# Shaping a nanobody against a bacterial NIPSNAP domain

The starting design is a 120-residue nanobody that lays its CDR3 loop across the strands and helices of a bacterial NIPSNAP domain-containing protein. All structures and binding effects described here come from computational prediction, not from experiment.

Target: MIYDHRTYTCRPGTIRKHLTLYGEHGFDVQRRHLGEPIVYGAVETGDVNSYVHIWCYDDAADRAARRAALAADPEWQVYLKRSAEAGYLVSQVNQLLAPVPFFTPKRG

Starting nanobody: EVQLVESGGGLVKPGGSLRLSCAASGFTFSRRSMAWFRQAPGKEREFVSAINTYGDTEYADSVKGRFTISRDNAKNSLYLQMNSLRAEDTAVYYCAAALLPGDDYNFAYWGQGTLVTVSS

This is the structural model for those sequences.
């Protein structure tokens, strides 16, 4: 099991518009391929133009396969075209995490 | 303006080889994950291969061991070396670039495609 912790940053003043766009066009198709995220939230203190989500995969091969299937889905491609045209997103970073033996997050 | 221009497609016999190229402009090439996709007549577009900014690669099972993706950041160019070509590799091949810098497989920018035909 591995976690993919992702942080996306929007241009100042655009995060609500971006999350509306994503909620309407991107979340359902991404969830269909990647499963339920462990966490999905907007940053409320610190860099408030960012939001965070964490995905869980069985292993690196599972992550690669699910991400490839998502990339090929026409609904996801439509969302990405809309996102590129809107120009709200500036950057993203991620960290792959290994689970620790004393904790298992709730899935779903 | 992001532009991706594929080249190198053509007609080749089974067992042959082709090398596809994609010239990129309008973004910082070295900071974007890049990919090849393909679409055969009457089929949905499918993933072929990707390469991230660190040089790590991924391949669809159907092309592993036969295709090699590479990039030349100095020339803003993406390549796909296709060996041991089969009839089922016949498709339009598309170059794609990620929406954001980093390890981002959200491919939002696409070229016009180059046709590869594998036929006797």
């Amino acid at each position: 099991m591995i976690y993919d912790h992702r942080t996306y940053t929007c241009r100042p003043g655009t995060i609500r518009k971006h999350l509306t766009l994503y909620g309407e066009h991107g979340f359902d198709v991404q969830r269909r391929h990647l499963g339920e995220p462990i966490v999905y939230g907007a940053v409320e203190t610190g860099d408030v133009n960012s939001y965070v989500h964490i995905w869980c995969y069985d292993d690196a091969a599972d992550r690669a396969a699910r991400r490839a299937a998502l990339a090929a889905d026409p609904e996801w491609q439509v969302y990405l075209k809309r996102s590129a045209e809107a120009g709200y997103l500036v950057s993203q970073v991620n960290q792959l995490l290994a689970p620790v033996p004393f904790f298992t997050p709730k899935r779903g | 303006e992001v532009q991706l221009v594929e080249s190198g497609g053509g007609l080749v016999k089974p067992g042959g080889s082709l090398r596809l190229s994609c010239a990129a402009s309008g973004f910082t090439f070295s900071r974007r994950s890049m990919a090849w996709f393909r679409q055969a007549p009457g089929k949905e577009r499918e993933f072929v291969s990707a390469i991230n900014t660190y040089g790590d690669t991924e391949y669809a099972d159907s092309v592993k061991g036969r295709f090699t993706i590479s990039r030349d950041n100095a020339k803003n160019s993406l390549y796909l070396q296709m060996n041991s070509l089969r009839a089922e590799d016949t498709a339009v091949y598309y170059c794609a670039a990620a929406l954001l810098p980093g390890d981002d497989y959200n491919f939002a920018y696409w070229g016009q495609g180059t046709l590869v035909t594998v036929s006797s």

Numbering is sequential along each chain and follows no antibody scheme. In CDR3, L100 nestles against target Y8 and L89 through Q92, D103 forms salt bridges with target R63 and R67, and N106 hydrogen-bonds to target Y8 and W76. The nanobody's framework residues F37, F47 and W110 rest on the target's helices.

Each step mutates the incumbent, the best nanobody so far, and is judged against it.

## Step 1: L100G/D103Q

How does L100G/D103Q fare against the starting design?

Prediction: It fares far worse. The variant cannot be placed reliably on the target. Glycine removes the side chain lying against target Y8 and L89 through Q92, while glutamine removes the charge paired with target R63 and R67. Either loss could be responsible, and the starting design stays.

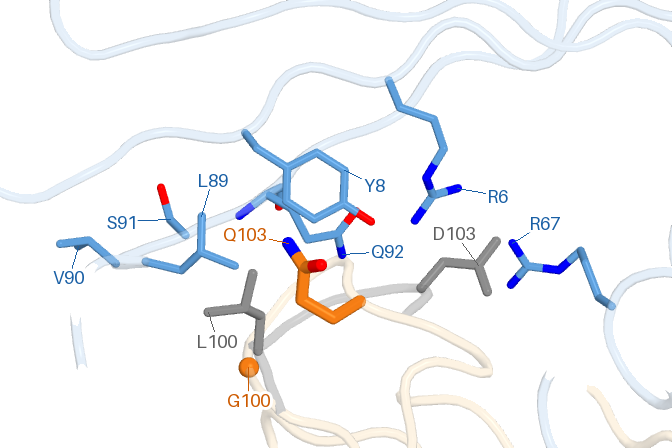
L100G/D103Q overlaid on the earlier pose, with old side chains gray, new ones orange, and target residues including R6, Y8, R67 and L89 blue. The close-ups each come from a single predicted structure, whose polar contacts are dashed; a bond that most other predictions lack is treated as absent in the text.

## Step 2: Y105D/F107Y

Can anyone tell me whether Y105D/F107Y improves affinity?

Prediction: Yes, predicted affinity improves. Y105 simply leans on target R67; D105 keeps that contact and forms salt bridges with target R6 and R67. Either ring at 107 only grazes target A71 and L80. Charge pairing is a plausible explanation, though neither mutation is tested alone. Both are carried forward.

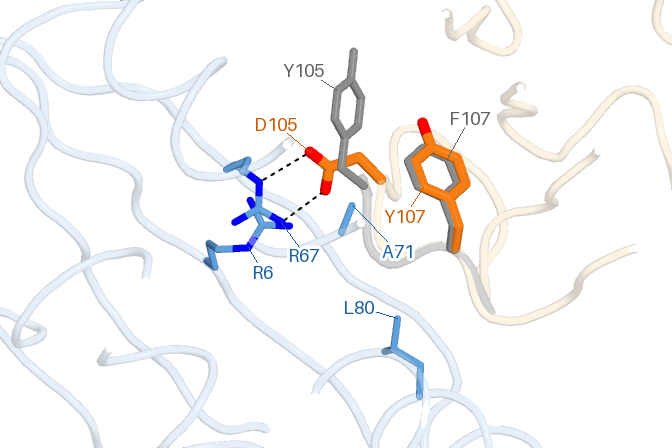
Y105D/F107Y with target R6, R67, A71 and L80.

## Step 3: D103W/Y107I

How does D103W/Y107I alter recognition of the target?

Prediction: Modelled recognition worsens sharply, and no dependable pose emerges. In the incumbent, D103 now only brushes target Q92, and Y107 skims target A71 and L80. Such light contacts do not explain so large a loss.

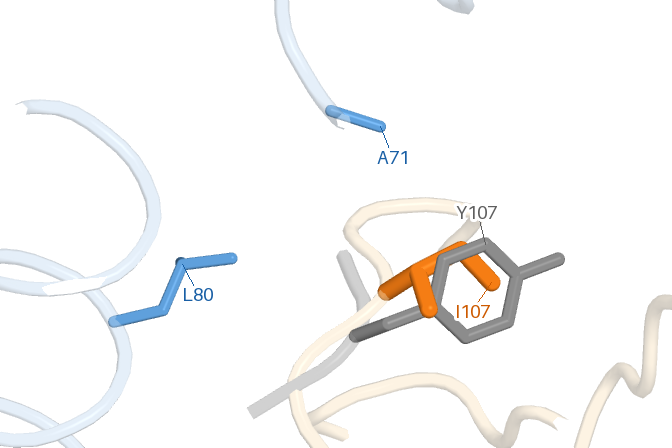
Y107I with target A71 and L80.

## Step 4: L99M/Y107F

Is L99M/Y107F an upgrade?

Prediction: No, a downgrade. Methionine extends leucine's contact with target A84 to S83, while F107 stays marginal beside target L80. Elsewhere, binder D103 and D104 gain salt bridges, but L100 leaves target Q92 and N106 loses its hydrogen bond to target W76. Added salt bridges, then, do not guarantee a better design.

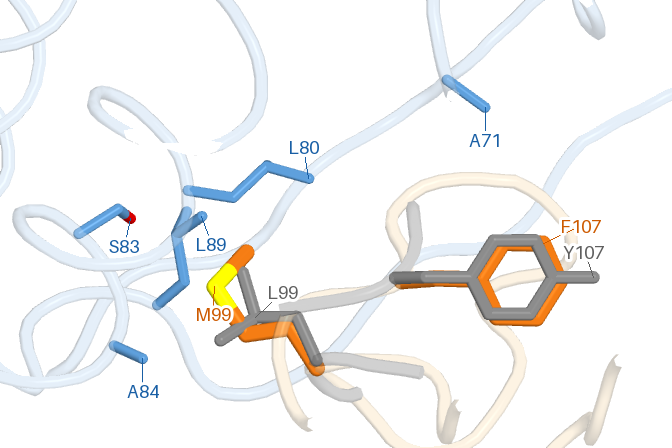
L99M/Y107F with target A71, L80, S83 and A84.

## Step 5: D104T/Y109M

How does D104T/Y109M compare with the incumbent?

Prediction: It fares far worse, with no trustworthy placement. In the incumbent, D104 lies against target Q92 and Y109 against target A84. A charge and an aromatic ring disappear together, so we cannot separate their effects.

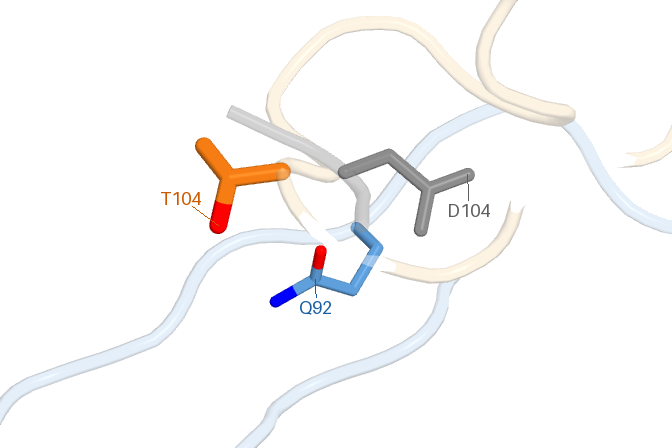
D104T with target Q92.

## Step 6: D104G/Y109W

Would you expect D104G/Y109W to improve affinity?

Prediction: No, predicted affinity drops steeply, and the pose becomes uncertain. The same contacts with target Q92 and A84 are at stake. Glycine may loosen the loop, or tryptophan may be awkward beside the helix, but both ideas are conjecture.

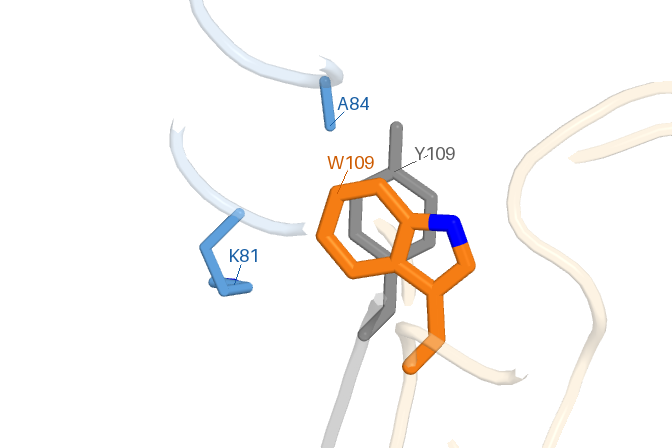
Y109W with target K81 and A84.

## Step 7: D105W/N106V

What does D105W/N106V do to recognition?

Prediction: Computed recognition becomes much worse, with no convincing pose. Tryptophan cannot reproduce the salt bridges from D105 to target R6 and R67, and valine's side chain cannot hydrogen-bond to target Y8 and W76 as N106 does. This polar patch probably suits hydrophobic replacements poorly.

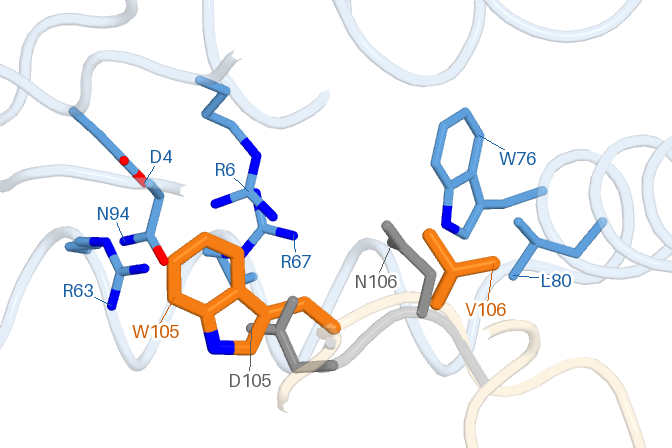
D105W/N106V overlaid on the earlier pose, with target R6, R63, R67, W76 and L80.

## Step 8: L100F/P101I

Does L100F/P101I count as an upgrade?

Prediction: No, a large downgrade, without a reliable pose. L100 fits against target Y8 and L89 through Q92, where a rigid ring might be too bulky. P101 hardly reaches target V90, but proline restricts the backbone, so replacing it could disturb the loop.

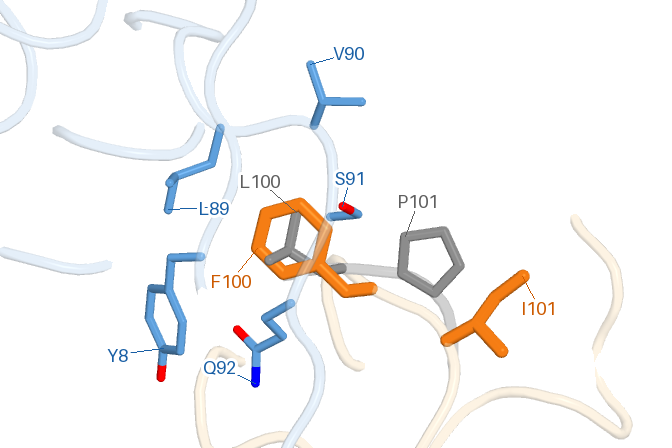
L100F/P101I with target Y8 and L89 through Q92.

## Step 9: Y54R/N106D

How does Y54R/N106D fare?

Prediction: It fares far better. N106 hydrogen-bonds to target Y8 and W76 and touches target L80. D106, similar in size but negatively charged, keeps the Y8 bond and trades the others for salt bridges with target R6 and R67. Binder D105 now reaches target R63 too.

The framework also resettles: F37 moves from target A71 and A72 to A68, which binder F47 leaves, and binder R45 meets target A72. Position 54 in CDR2 has no consistent contact before or after. Neighbouring aspartates facing clustered arginines offer the likeliest explanation, although a contribution from Y54R cannot be excluded. This variant becomes the incumbent.

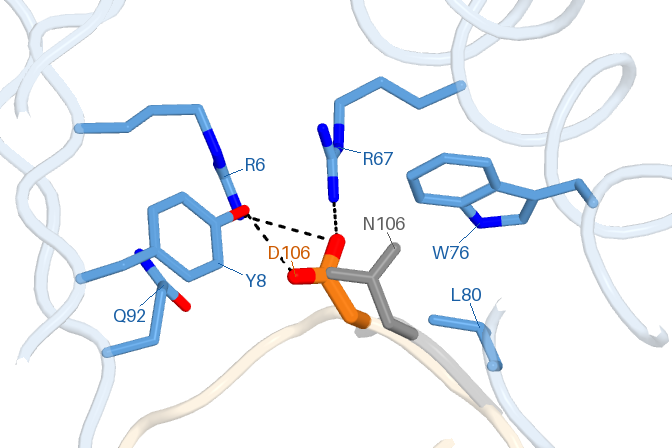
N106D with target R6, Y8, R67, W76 and L80.

## Step 10: L100V/A108Q

Could you tell me whether L100V/A108Q improves affinity?

Prediction: No, expected affinity falls a long way. The shorter valine keeps target L89 and S91 but exchanges V90 for Q92. Glutamine retains alanine's contact with target L80 and adds a hydrogen bond to the backbone of target K81. Meanwhile, binder D105 loses its backbone hydrogen bond with target Q92 and approaches target D4, whose like charge may repel it.

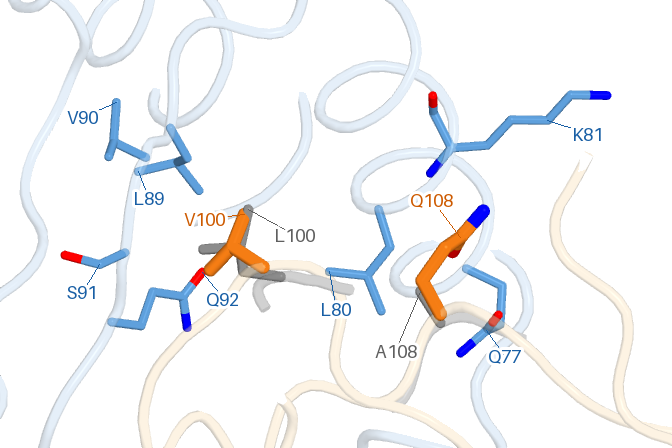
L100V/A108Q with target L80, K81 and L89 through Q92.

## Step 11: D105Y/Y107F

How does D105Y/Y107F change the way the nanobody recognises its target?

Prediction: Modelled recognition worsens greatly, and the pose shifts. D105 pairs with target R6, R63 and R67, whereas tyrosine merely brushes target R67 and A71. Position 107 loses its backbone hydrogen bond with target Q77, and binder D106 parts from target R6. This fits the idea that the acidic pair anchors the loop.

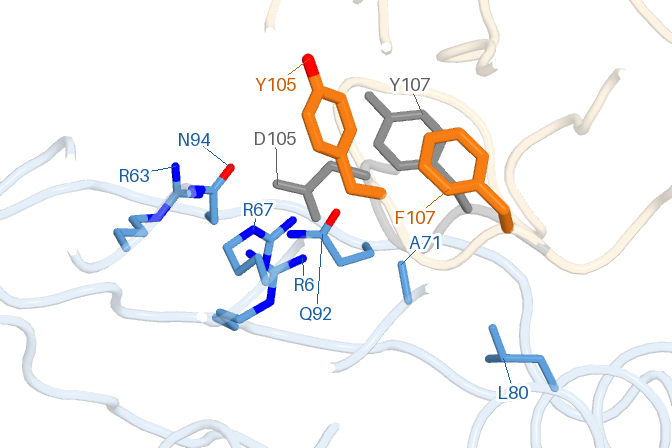
D105Y/Y107F with target R6, R63, R67, A71 and L80.

## Step 12: A108V/Y109W

Is A108V/Y109W an upgrade?

Prediction: No, a severe downgrade. Both larger side chains reach target K81, while position 108 keeps target L80 and position 109 presses closer to target A84. Yet binder R45, L100 and D105 lose contacts with target A72, V90 and Q92, respectively. Extra bulk against the helix may compromise the fit elsewhere.

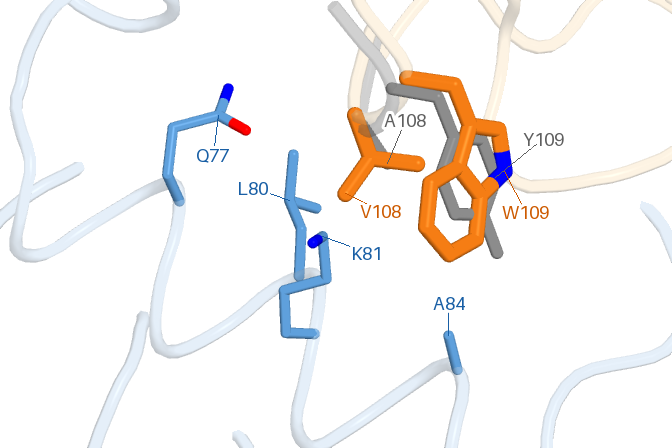
A108V/Y109W with target Q77, L80, K81 and A84.

## Step 13: L100V/D106L

How does L100V/D106L measure up to the incumbent?

Prediction: It fares far worse and finds no credible placement. Leucine at 106 can supply neither the salt bridges to target R6 and R67 nor the hydrogen bond to target Y8. Valine also shortens the side chain beside target L89 through S91, so the blame may be shared.

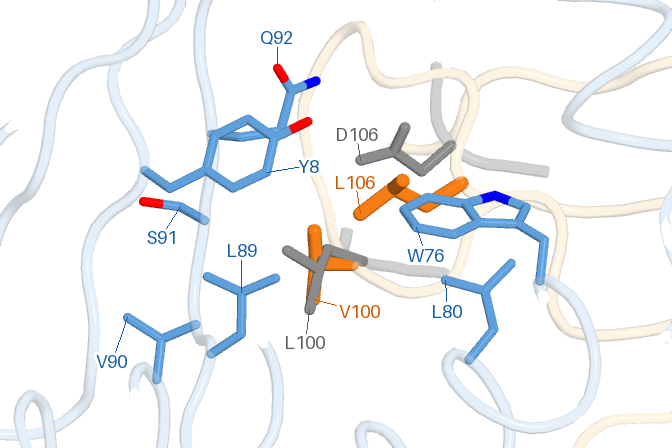
L100V/D106L with target Y8, W76, L80 and L89 through Q92.

## Step 14: P101F/D105E

Would you say P101F/D105E improves affinity?

Prediction: No, computed affinity drops heavily. The pose moves, and position 101 loses its faint contact with target V90. Glutamate preserves the charge at 105, yet gives up aspartate's salt bridges and only grazes target R67. Side-chain length may matter here, or losing proline may reshape the loop.

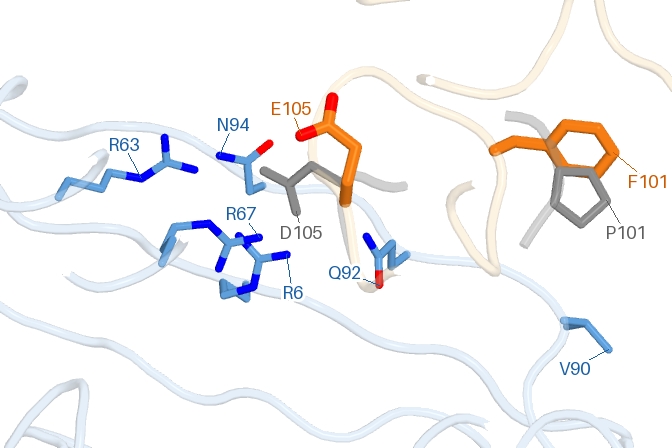
P101F/D105E with target R6, R63, R67 and V90.

## Step 15: D104G/Y107V

How does recognition respond to D104G/Y107V?

Prediction: Predicted recognition is far poorer, and the pose is unresolved. In the incumbent, D104 rests against target Q92 and Y107 has a backbone hydrogen bond with target Q77. Flexible glycine and branched valine flank the acidic pair and might change how it is presented.

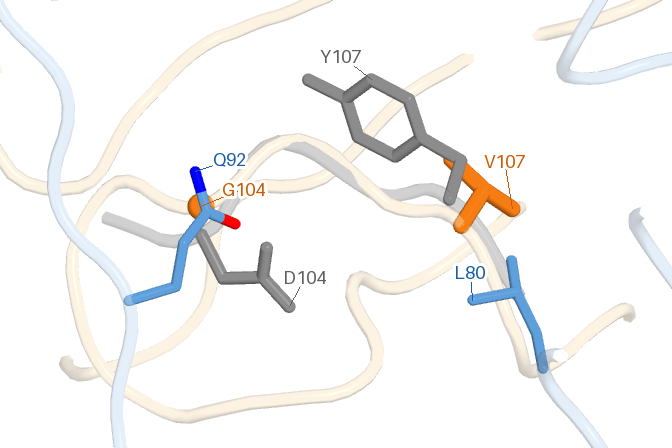
D104G/Y107V with target L80 and Q92.

## Step 16: E58Q/D104T

Should we call E58Q/D104T an upgrade?

Prediction: No, a major downgrade. Position 58 in CDR2 loses a glancing contact with target R63, threonine keeps aspartate's contact with target Q92, and binder D105 loses its backbone hydrogen bond there. These modest changes hardly explain the result, though removing negative charge may weaken attraction to the target's arginines.

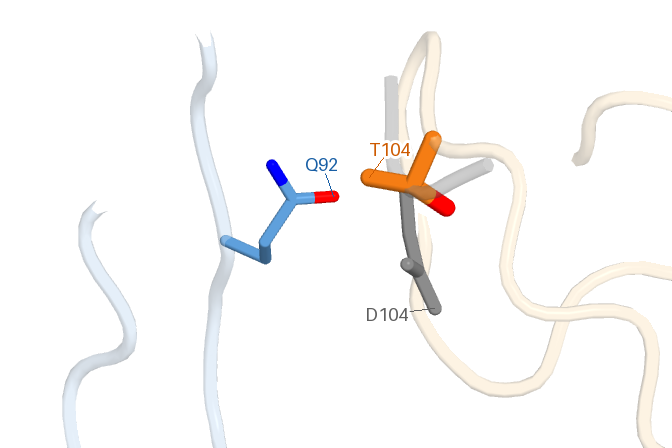
D104T with target Q92.

## Step 17: R31D/Y107F

Briefly, how does R31D/Y107F fare?

Prediction: It fares worse. Neither residue at 31 in CDR1 engages the target consistently, and F107 keeps the backbone hydrogen bond with target Q77. Binder D105 again loses its bond with target Q92, while the framework gains contacts. The mutated residues' own contacts leave the decline unexplained.

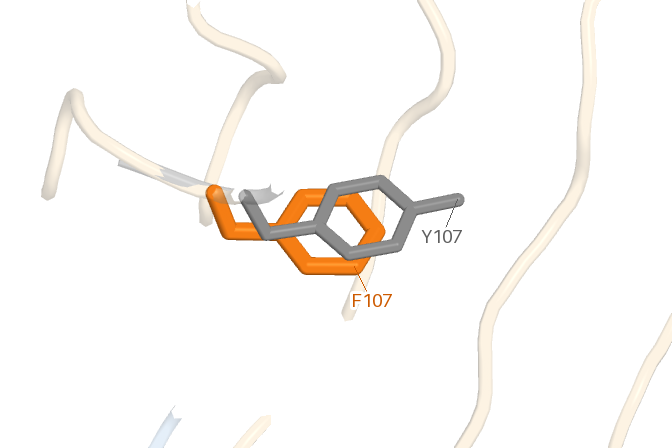
Y107F, with no target residue near enough to be drawn.

## Step 18: D105N/Y107L

Can you tell me whether D105N/Y107L improves affinity?

Prediction: No, predicted affinity drops. Leucine preserves the backbone hydrogen bond with target Q77. Asparagine, shaped like aspartate but neutral, loses the salt bridges to target R6, R63 and R67 and lies against target Q92. Binder D106 loses its salt bridges too, suggesting that the charge at 105 helps position its neighbour. The incumbent stays.

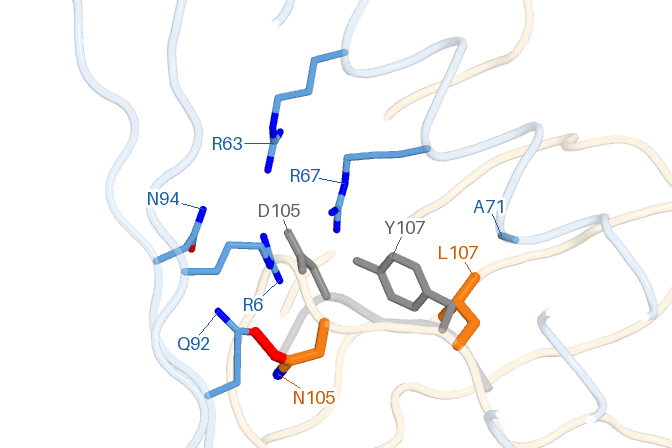
D105N/Y107L with target R6, R63, R67 and Q92.

## What does this target want from a binder?

The best design overall comes from step 9 and carries Y54R/Y105D/N106D/F107Y. It is predicted to bind far better than the start, with a confidently modelled interface.

Final nanobody: EVQLVESGGGLVKPGGSLRLSCAASGFTFSRRSMAWFRQAPGKEREFVSAINTRGDTEYADSVKGRFTISRDNAKNSLYLQMNSLRAEDTAVYYCAAALLPGDDDDYAYWGQGTLVTVSS

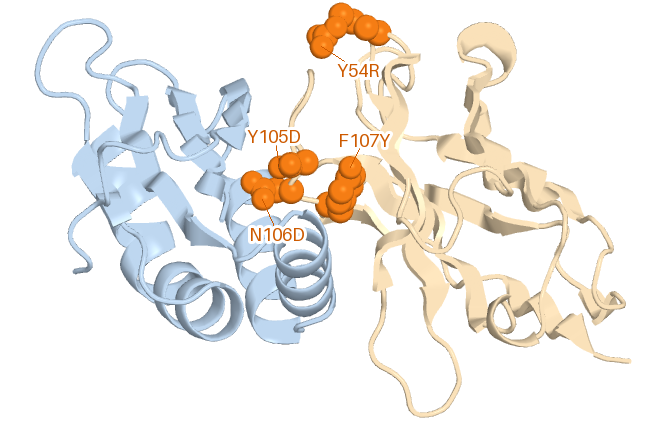
The whole final complex, with the target pale blue, the nanobody pale orange, and side chains that differ from the start as orange spheres.

Above all, the predictions favor short acidic side chains facing target R6, R63 and R67. Binder D105 and D106 fill that role, with D106 also hydrogen-bonding to target Y8. Around them, the favored design keeps leucine at 100 against target L89 through S91, leucine at 99 against target A84, aspartate at 104 beside target Q92, and a small alanine at 108 against target L80. Framework F37, R45 and W110 cover the target's helical alanines. Tyrosine is preferred at 107, although its backbone bond with target Q77 does not tell us why.

The predictions disfavor variants that neutralise or enlarge the acidic pair, resize L100, replace P101, D103 or D104, or add bulk at 108 and 109. Because every step pairs two mutations, these preferences for individual positions remain inferences. Within that limit, they favor preserving the loop's fit to the arginines over collecting extra contacts nearby.